Nanobody substitutions against the carrier domain of gramicidin S synthase 1

One serine stands out at this site: in the carrier domain of gramicidin S synthase 1 from Brevibacillus brevis, it bears the arm that ferries an amino acid. The binder is a nanobody, and none of its variants has been made or tested, so all structures and binding outcomes are computed.

Target sequence: APRNEIEETLVTIWQDVLGIEKIGIKDNFYALGGDSIKAIQVAARLHSYQLKLETKDLLKYPTIDQLVHYIKDSK

Starting nanobody: QVQLQESGGGLVQPGGSLRLSCAASGTIDSIDNAGWYRQAPGKERELVASIFEYGNIDYAESVEGRFTISRDNVKNTLYLQMNSLKPEDTAMYYCRDFDTDSWGQGTQVTVSS

Modelled complex:
């Protein structure tokens, strides 16, 4: 799948879970108000798109651009 | 079960430096994914610096170039070196462990002439 499709999906999910409209792909999840509960919500939302993510992966890849690389590589 | 204790705050003149420490204890293997937050009176708590086990380090724009986050995994301690301090840096500073969502009780930093 095109990288932009996964990136757009992550932006939408983060907007919904974090409750903010402006999300940059280099923004840090925890700087935007992320926590372990919201990380669970992000992982659950991605599962509905058949994309695997564990909550601890947001500690490894706390920005969307890093997550996109990880998700594409894990396919 | 995880305890975080900040220290190193105090009163300092503009342009001065302080080094904050956050000692982690309890059921914690290491302080690998953590950050420093601050809260000024009447303001929301904000993340000013974060460090992650896989190499990411991030700073708020207002402190970039002046603050340096680091850690010592032998001592299980997180540090914040604060240089070129300004009155607007006055706040209660808290450390947070992202793995456990644990917070310290805070250390006050006051920058005034």
């Amino acid at each position: 799948a095109p990288r932009n499709e996964i990136e757009e999906t992550l932006v939408t999910i983060w907007q919904d879970v974090l409750g903010i409209e402006k999300i940059g792909i280099k923004d840090n999840f925890y700087a935007l108000g992320g926590d372990s509960i919201k990380a669970i919500q992000v992982a659950a939302r991605l599962h509905s798109y058949q994309l695997k993510l564990e909550t601890k992966d947001l500690l490894k890849y706390p920005t969307i651009d890093q997550l996109v690389h990880y998700i594409k590589d894990s396919k | 079960q995880v305890q975080l204790q900040e220290s190193g705050g105090g009163l300092v003149q503009p342009g001065g430096s302080l080094r904050l420490s956050c000692a982690a204890s309890g059921t914690i293997d290491s302080i690998d994914n953590a950050g420093w937050y601050r809260q000024a009176p009447g303001k929301e708590r904000e993340l000013v610096a974060s460090i992650f086990e896989y190499g990411n380090i991030d700073y708020a724009e207002s402190v970039e170039g002046r603050f340096t986050i680091s850690r010592d995994n032998v001592k299980n301690t997180l540090y914040l070196q604060m240089n070129s301090l300004k009155p607007e840096d006055t706040a209660m500073y808290y450390c947070r462990d992202f793995d456990t969502d644990s917070w310290g009780q805070g250390t006050q930093v006051t920058v005034s002439s």

Numbering runs sequentially along each chain, with no antibody scheme. The serine is the target's Ser36. Each round alters the running best, initially the starting nanobody.

The binder's CDR2 residue Phe52 rests against the target's Asn28, Tyr30, Leu59 and Pro62. Is F52P expected to keep, gain or lose binding? It is likely to lose binding. No reliable pose emerges, probably because proline cannot span that largely nonpolar patch and also constrains the backbone.

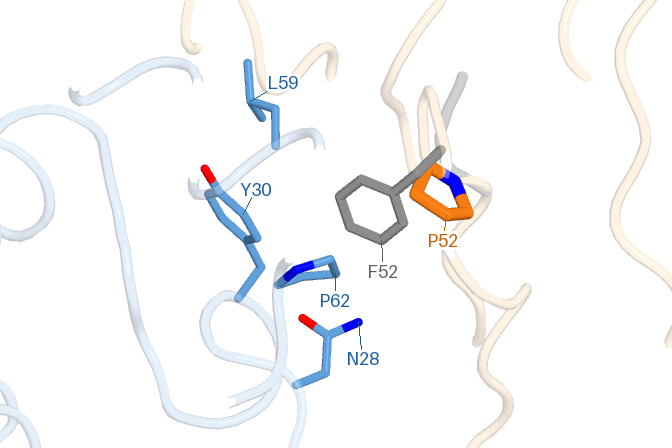
F52P laid onto the earlier pose by Asn28, Tyr30, Leu59 and Pro62, with the old side chain gray, the new one orange and target residues blue. Only one of the repeated predictions is pictured each time, with dashes for its possible hydrogen bonds; some don't hold up in repeat predictions, and the text doesn't count them.

Will F52W, putting a larger ring at the same four contacts, let the binder engage more strongly? No, less strongly, the prediction says. The placement becomes uncertain, suggesting that the space suits phenylalanine better than the wider indole.

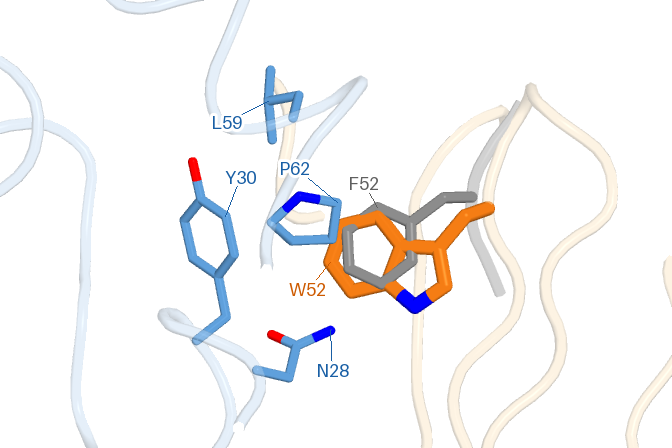
F52W with the target's Asn28, Tyr30, Leu59 and Pro62.

The binder's Tyr54 leans on the target's Lys60, its Asp58 grazes Asn28, and its Asp101 hydrogen-bonds to Ser36. Would dropping the combination Y54W, D58T and D101Y mean missing a better binder? No, predicted binding declines. The complex has no dependable arrangement, and this round cannot apportion the blame.

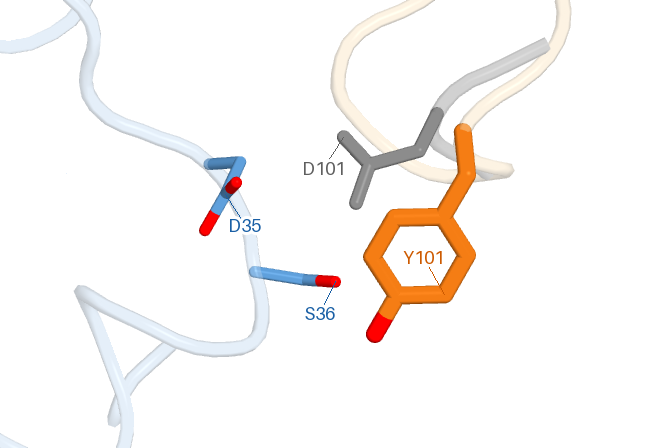
D101Y laid onto the earlier pose by the target's Asp35 and Ser36.

Asn33, in the binder's CDR1, touches the target's Leu59. Would N33L count as affinity-maturing? No, it erodes predicted affinity. The pose is unresolved; despite the nonpolar neighbor, this position may need a compact polar residue.

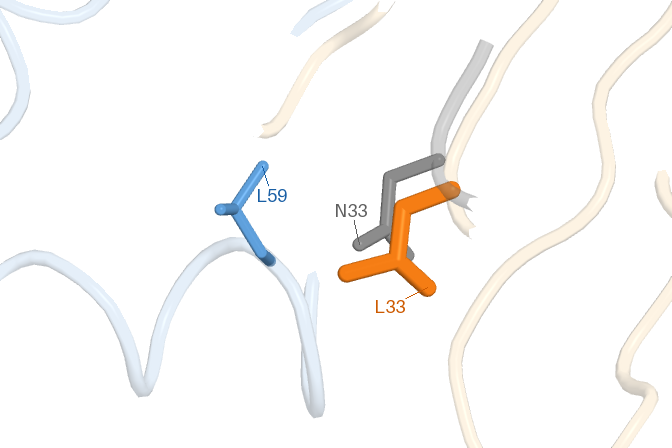
N33L with the target's Leu59.

D58N removes the charge from the binder aspartate that grazes the target's Asn28. Should binding hold, rise or fall? It is predicted to fall. No trustworthy pose results, and so faint a contact does not explain why.

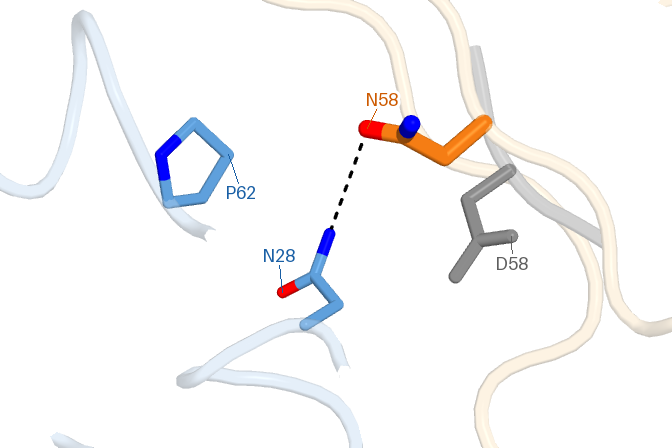
D58N with the target's Asn28 and Pro62.

The binder's Asn56, in CDR2, hydrogen-bonds to the target's Gln66. Will N56Y strengthen engagement? Yes, greatly, by prediction, and it enters the running best. Tyr56 gives up that bond to lie against Asn28, Pro62 and Thr63, where a broad ring probably buries more surface. Elsewhere, the binder's Tyr54 gains contact with Tyr61, while its Arg96 loses a hydrogen bond to the Gly34 backbone.

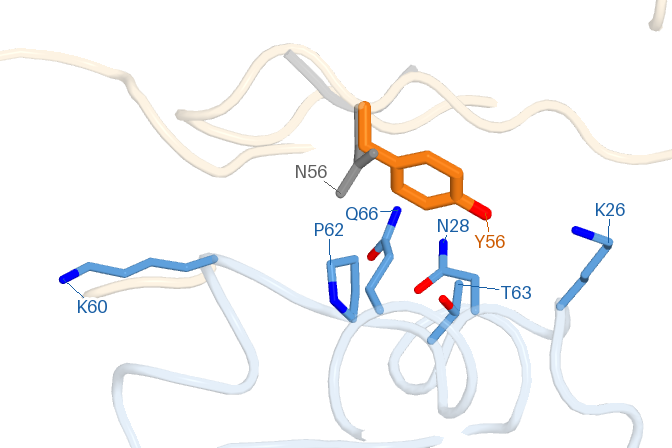
N56Y with target residues including Asn28, Pro62, Thr63 and Gln66.

Phe98, in the binder's CDR3, sits against the target's Tyr30 and Leu59. Would passing over F98K forfeit a better binder? No, predicted binding declines steeply. The variant has no settled pose, plausibly because a flexible, charged chain replaces a ring on a hydrophobic surface.

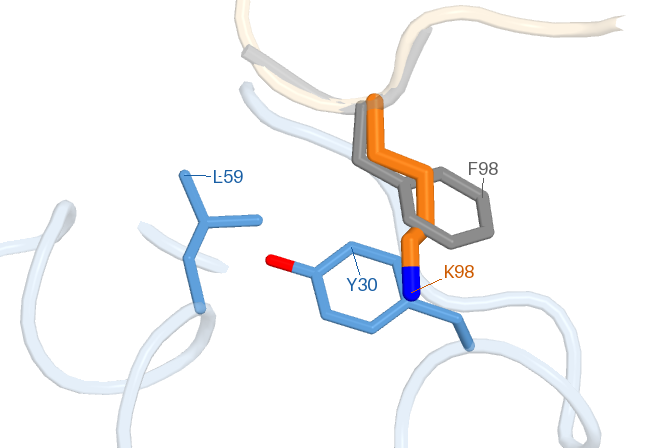
F98K laid onto the earlier pose by the target's Tyr30 and Leu59.

The binder's Asp101, in CDR3, hydrogen-bonds to both the backbone and the side chain of the target's Ser36. Does D101Y on its own mature affinity? No, computed affinity erodes badly. The docking is uncertain, and a bulky tyrosine presumably cannot reproduce the small carboxylate's paired bonds.

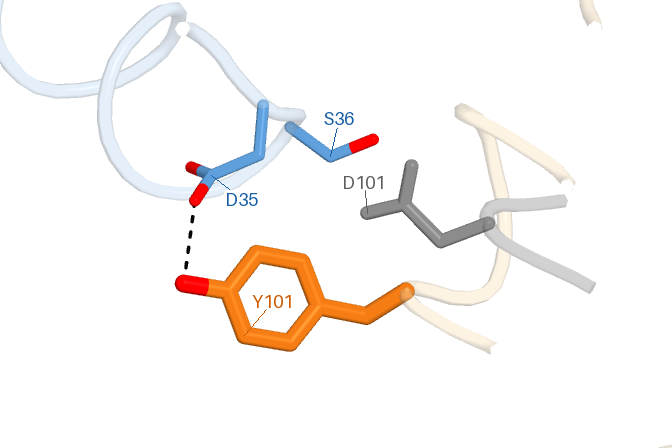
D101Y with the target's Asp35 and Ser36.

Three CDR2 rings meet the target: Phe52 at its patch around Tyr30, Tyr54 at Lys60 and Tyr61, and Tyr56 at Asn28, Pro62 and Thr63. What is expected of F52L, Y54F and Y56K together? A large loss of binding is likely. No credible pose remains. Removing two rings from around the target's Pro62 could be responsible, though no substitution is isolated.

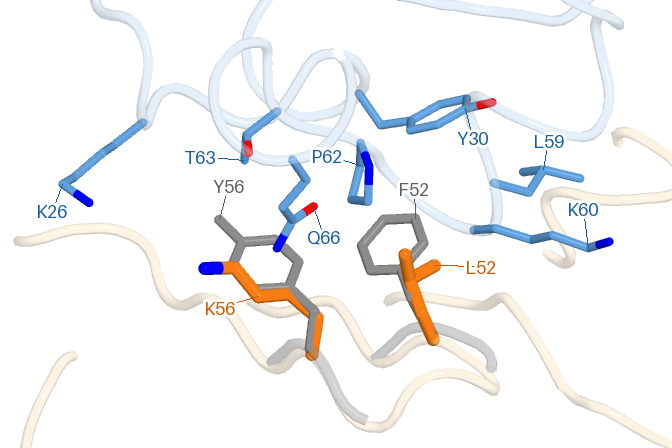
F52L and Y56K laid onto the earlier pose by target residues including Tyr30, Leu59, Pro62 and Thr63.

Will Y54Q, replacing the binder ring that touches the target's Lys60 and Tyr61, tighten the interaction? Yes, the modelled binding is stronger, and Gln54 joins Tyr56 in the running best. It keeps only the Lys60 contact. A slimmer polar side chain may sit more comfortably there, though the contacts alone do not explain the gain.

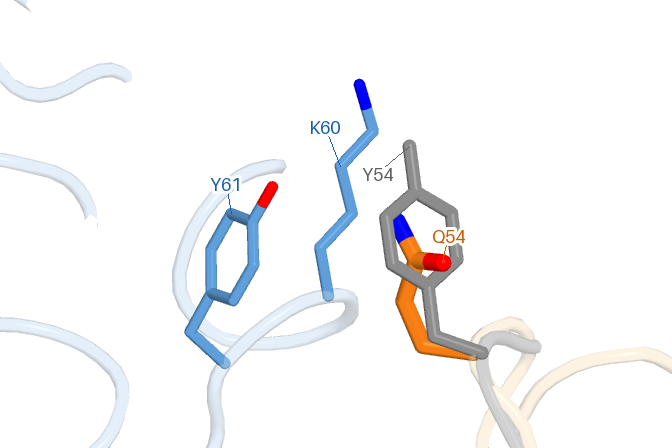
Y54Q with the target's Lys60 and Tyr61.

The binder's Arg96, in CDR3, now only brushes the target's Gly34 and Asp35. Would leaving out R96S mean missing a better binder? No, binding is predicted to decline. Ser96 makes no lasting contact, so arginine's reach, or its positive charge near Asp35, may matter even at light contact.

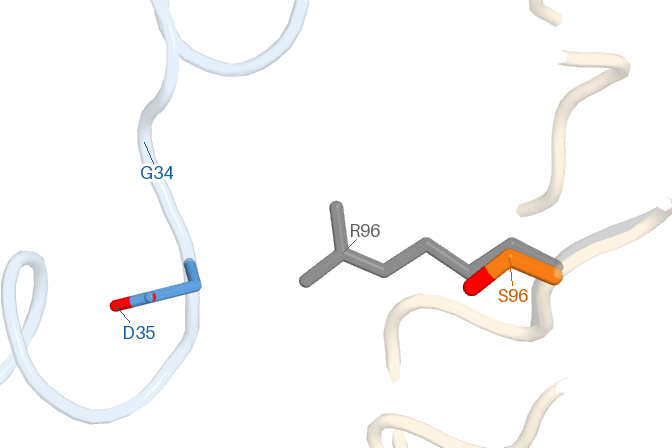
R96S with the target's Gly34 and Asp35.

Is N33M, at the binder asparagine that touches the target's Leu59, an affinity-maturing change? No, predicted affinity drops sharply. Met33 still meets Leu59, but the binder's Phe52 loses Leu59, its Gln54 loses Lys60, and its Asp101 loses the Ser36 backbone bond. The longer chain seems to unseat the interface, again suggesting a need for something compact and polar.

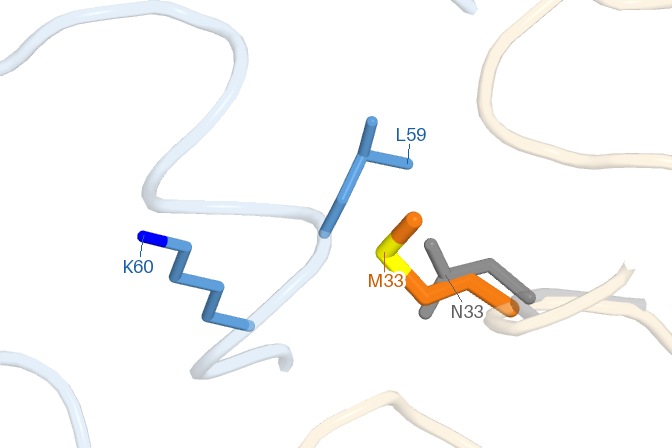
N33M with the target's Leu59 and Lys60.

Glu53, in the binder's CDR2, lies against the target's Lys60. Should E53A keep, gain or lose binding? It is expected to lose binding. Ala53 has no persistent contact, presumably lacking both the length and the negative charge that suit a lysine.

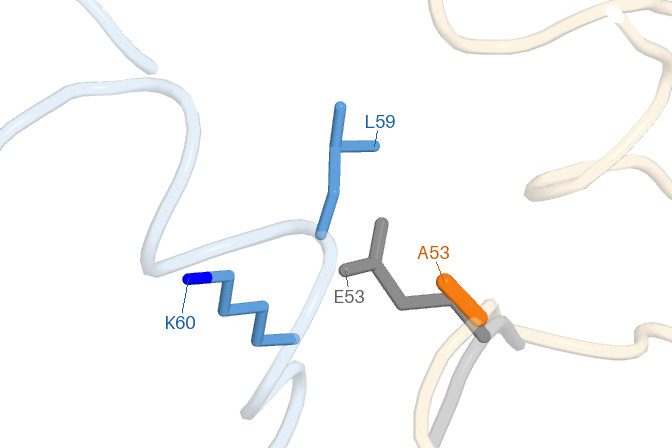
E53A with the target's Leu59 and Lys60.

The binder's Gln54 touches the target's Lys60, its Tyr56 covers Asn28, Pro62 and Thr63, and its Asp99 skims Leu59. Will Q54T, Y56F and D99L together make it engage more strongly? Yes, by prediction, and all three enter the running best. Thr54 stays against Lys60 and adds a hydrogen bond to its backbone, Phe56 retains Pro62 and Thr63, and Leu99 settles onto Leu59. The new bond and the leucine pairing are both plausible contributors, but neither can be credited separately.

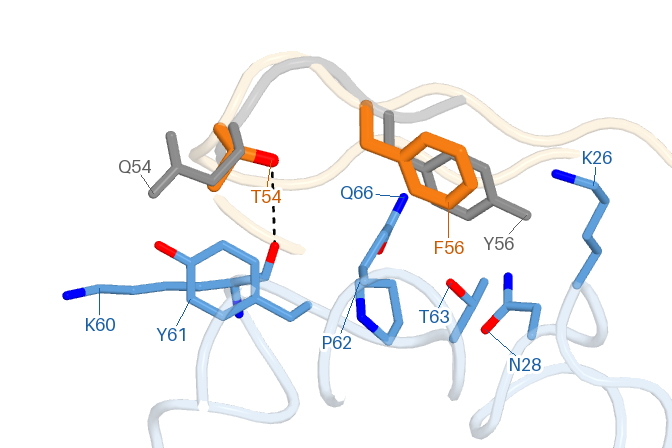
Y56F and Q54T with target residues including Lys60, Pro62 and Thr63.

In this running best, the binder's Arg96 again hydrogen-bonds to the target's Gly34 backbone. Would setting R96H aside cost us a better binder? No, computed binding declines. His96 holds no stable contact, and the binder's Asp101 loses both Ser36 bonds, although it also escapes the like charge of Asp35. The binder's Asp58 and Phe98 pick up contacts with Asn28 and Leu59, respectively. Like serine, histidine probably lacks the reach and charge to hold this edge.

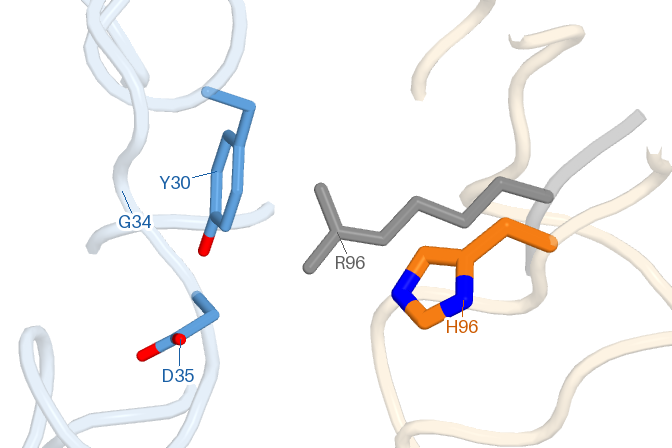
R96H with the target's Tyr30, Gly34 and Asp35.

Would E53Y, at the binder glutamate resting on the target's Lys60, mature affinity? No, it is predicted to erode it severely. Tyr53 still touches Lys60, but the binder's Thr54 loses its bond to that residue's backbone. As with alanine, the missing charge may matter, and the ring may also shift the loop.

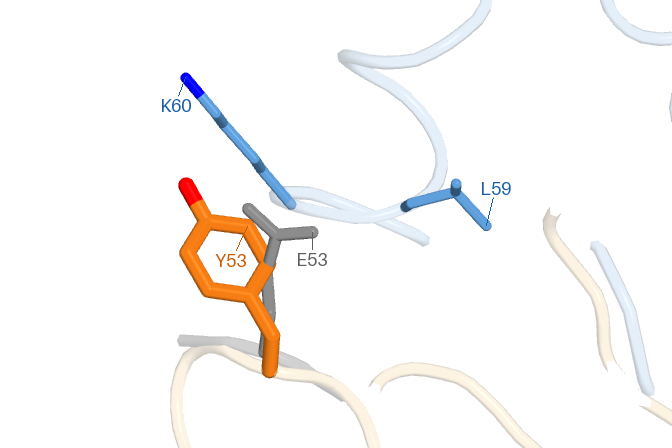
E53Y with the target's Leu59 and Lys60.

The best design overall differs from the start by Y54T, N56F and D99L. Its predicted binding is far better, and its interface is modelled with confidence.

Final nanobody: QVQLQESGGGLVQPGGSLRLSCAASGTIDSIDNAGWYRQAPGKERELVASIFETGFIDYAESVEGRFTISRDNVKNTLYLQMNSLKPEDTAMYYCRDFLTDSWGQGTQVTVSS

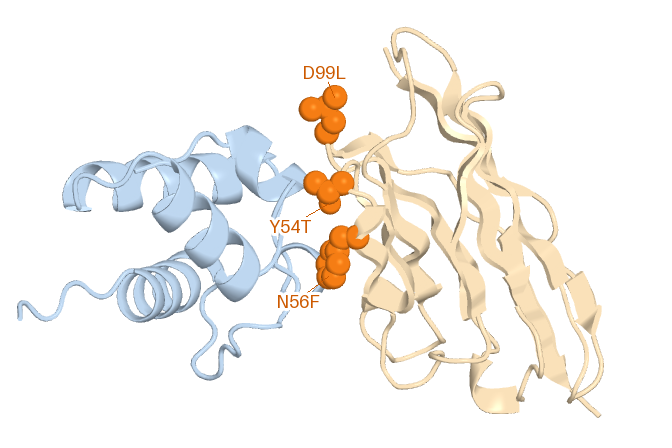
The final complex, with the target pale blue, the binder pale orange and side chains that differ from the start as orange spheres.

The predictions favor nonpolar cover for the target's Tyr30, Leu59, Pro62 and Thr63. The binder supplies it with phenylalanines at 52 and 98 and an aromatic ring at 56, the largest gain from one substitution. Leu99 also fits here, though it is never tried alone. Beside the target's Lys60, the predictions favor glutamate at binder position 53 and a modest polar residue, glutamine or threonine, at 54.

Around the target's Gly34 and Ser36, the preferred binder residues are the long, positive Arg96 and the hydrogen-bonding Asp101, despite its closeness to Asp35. The binder's Asp58 and the unvaried Ser50 bond to Asn28 in the final model. The predictions argue against leucine or methionine in place of the binder's Asn33, proline or tryptophan at 52, asparagine at 58, lysine at 98, shorter residues at 96, and trading away the acids at 53 or 101.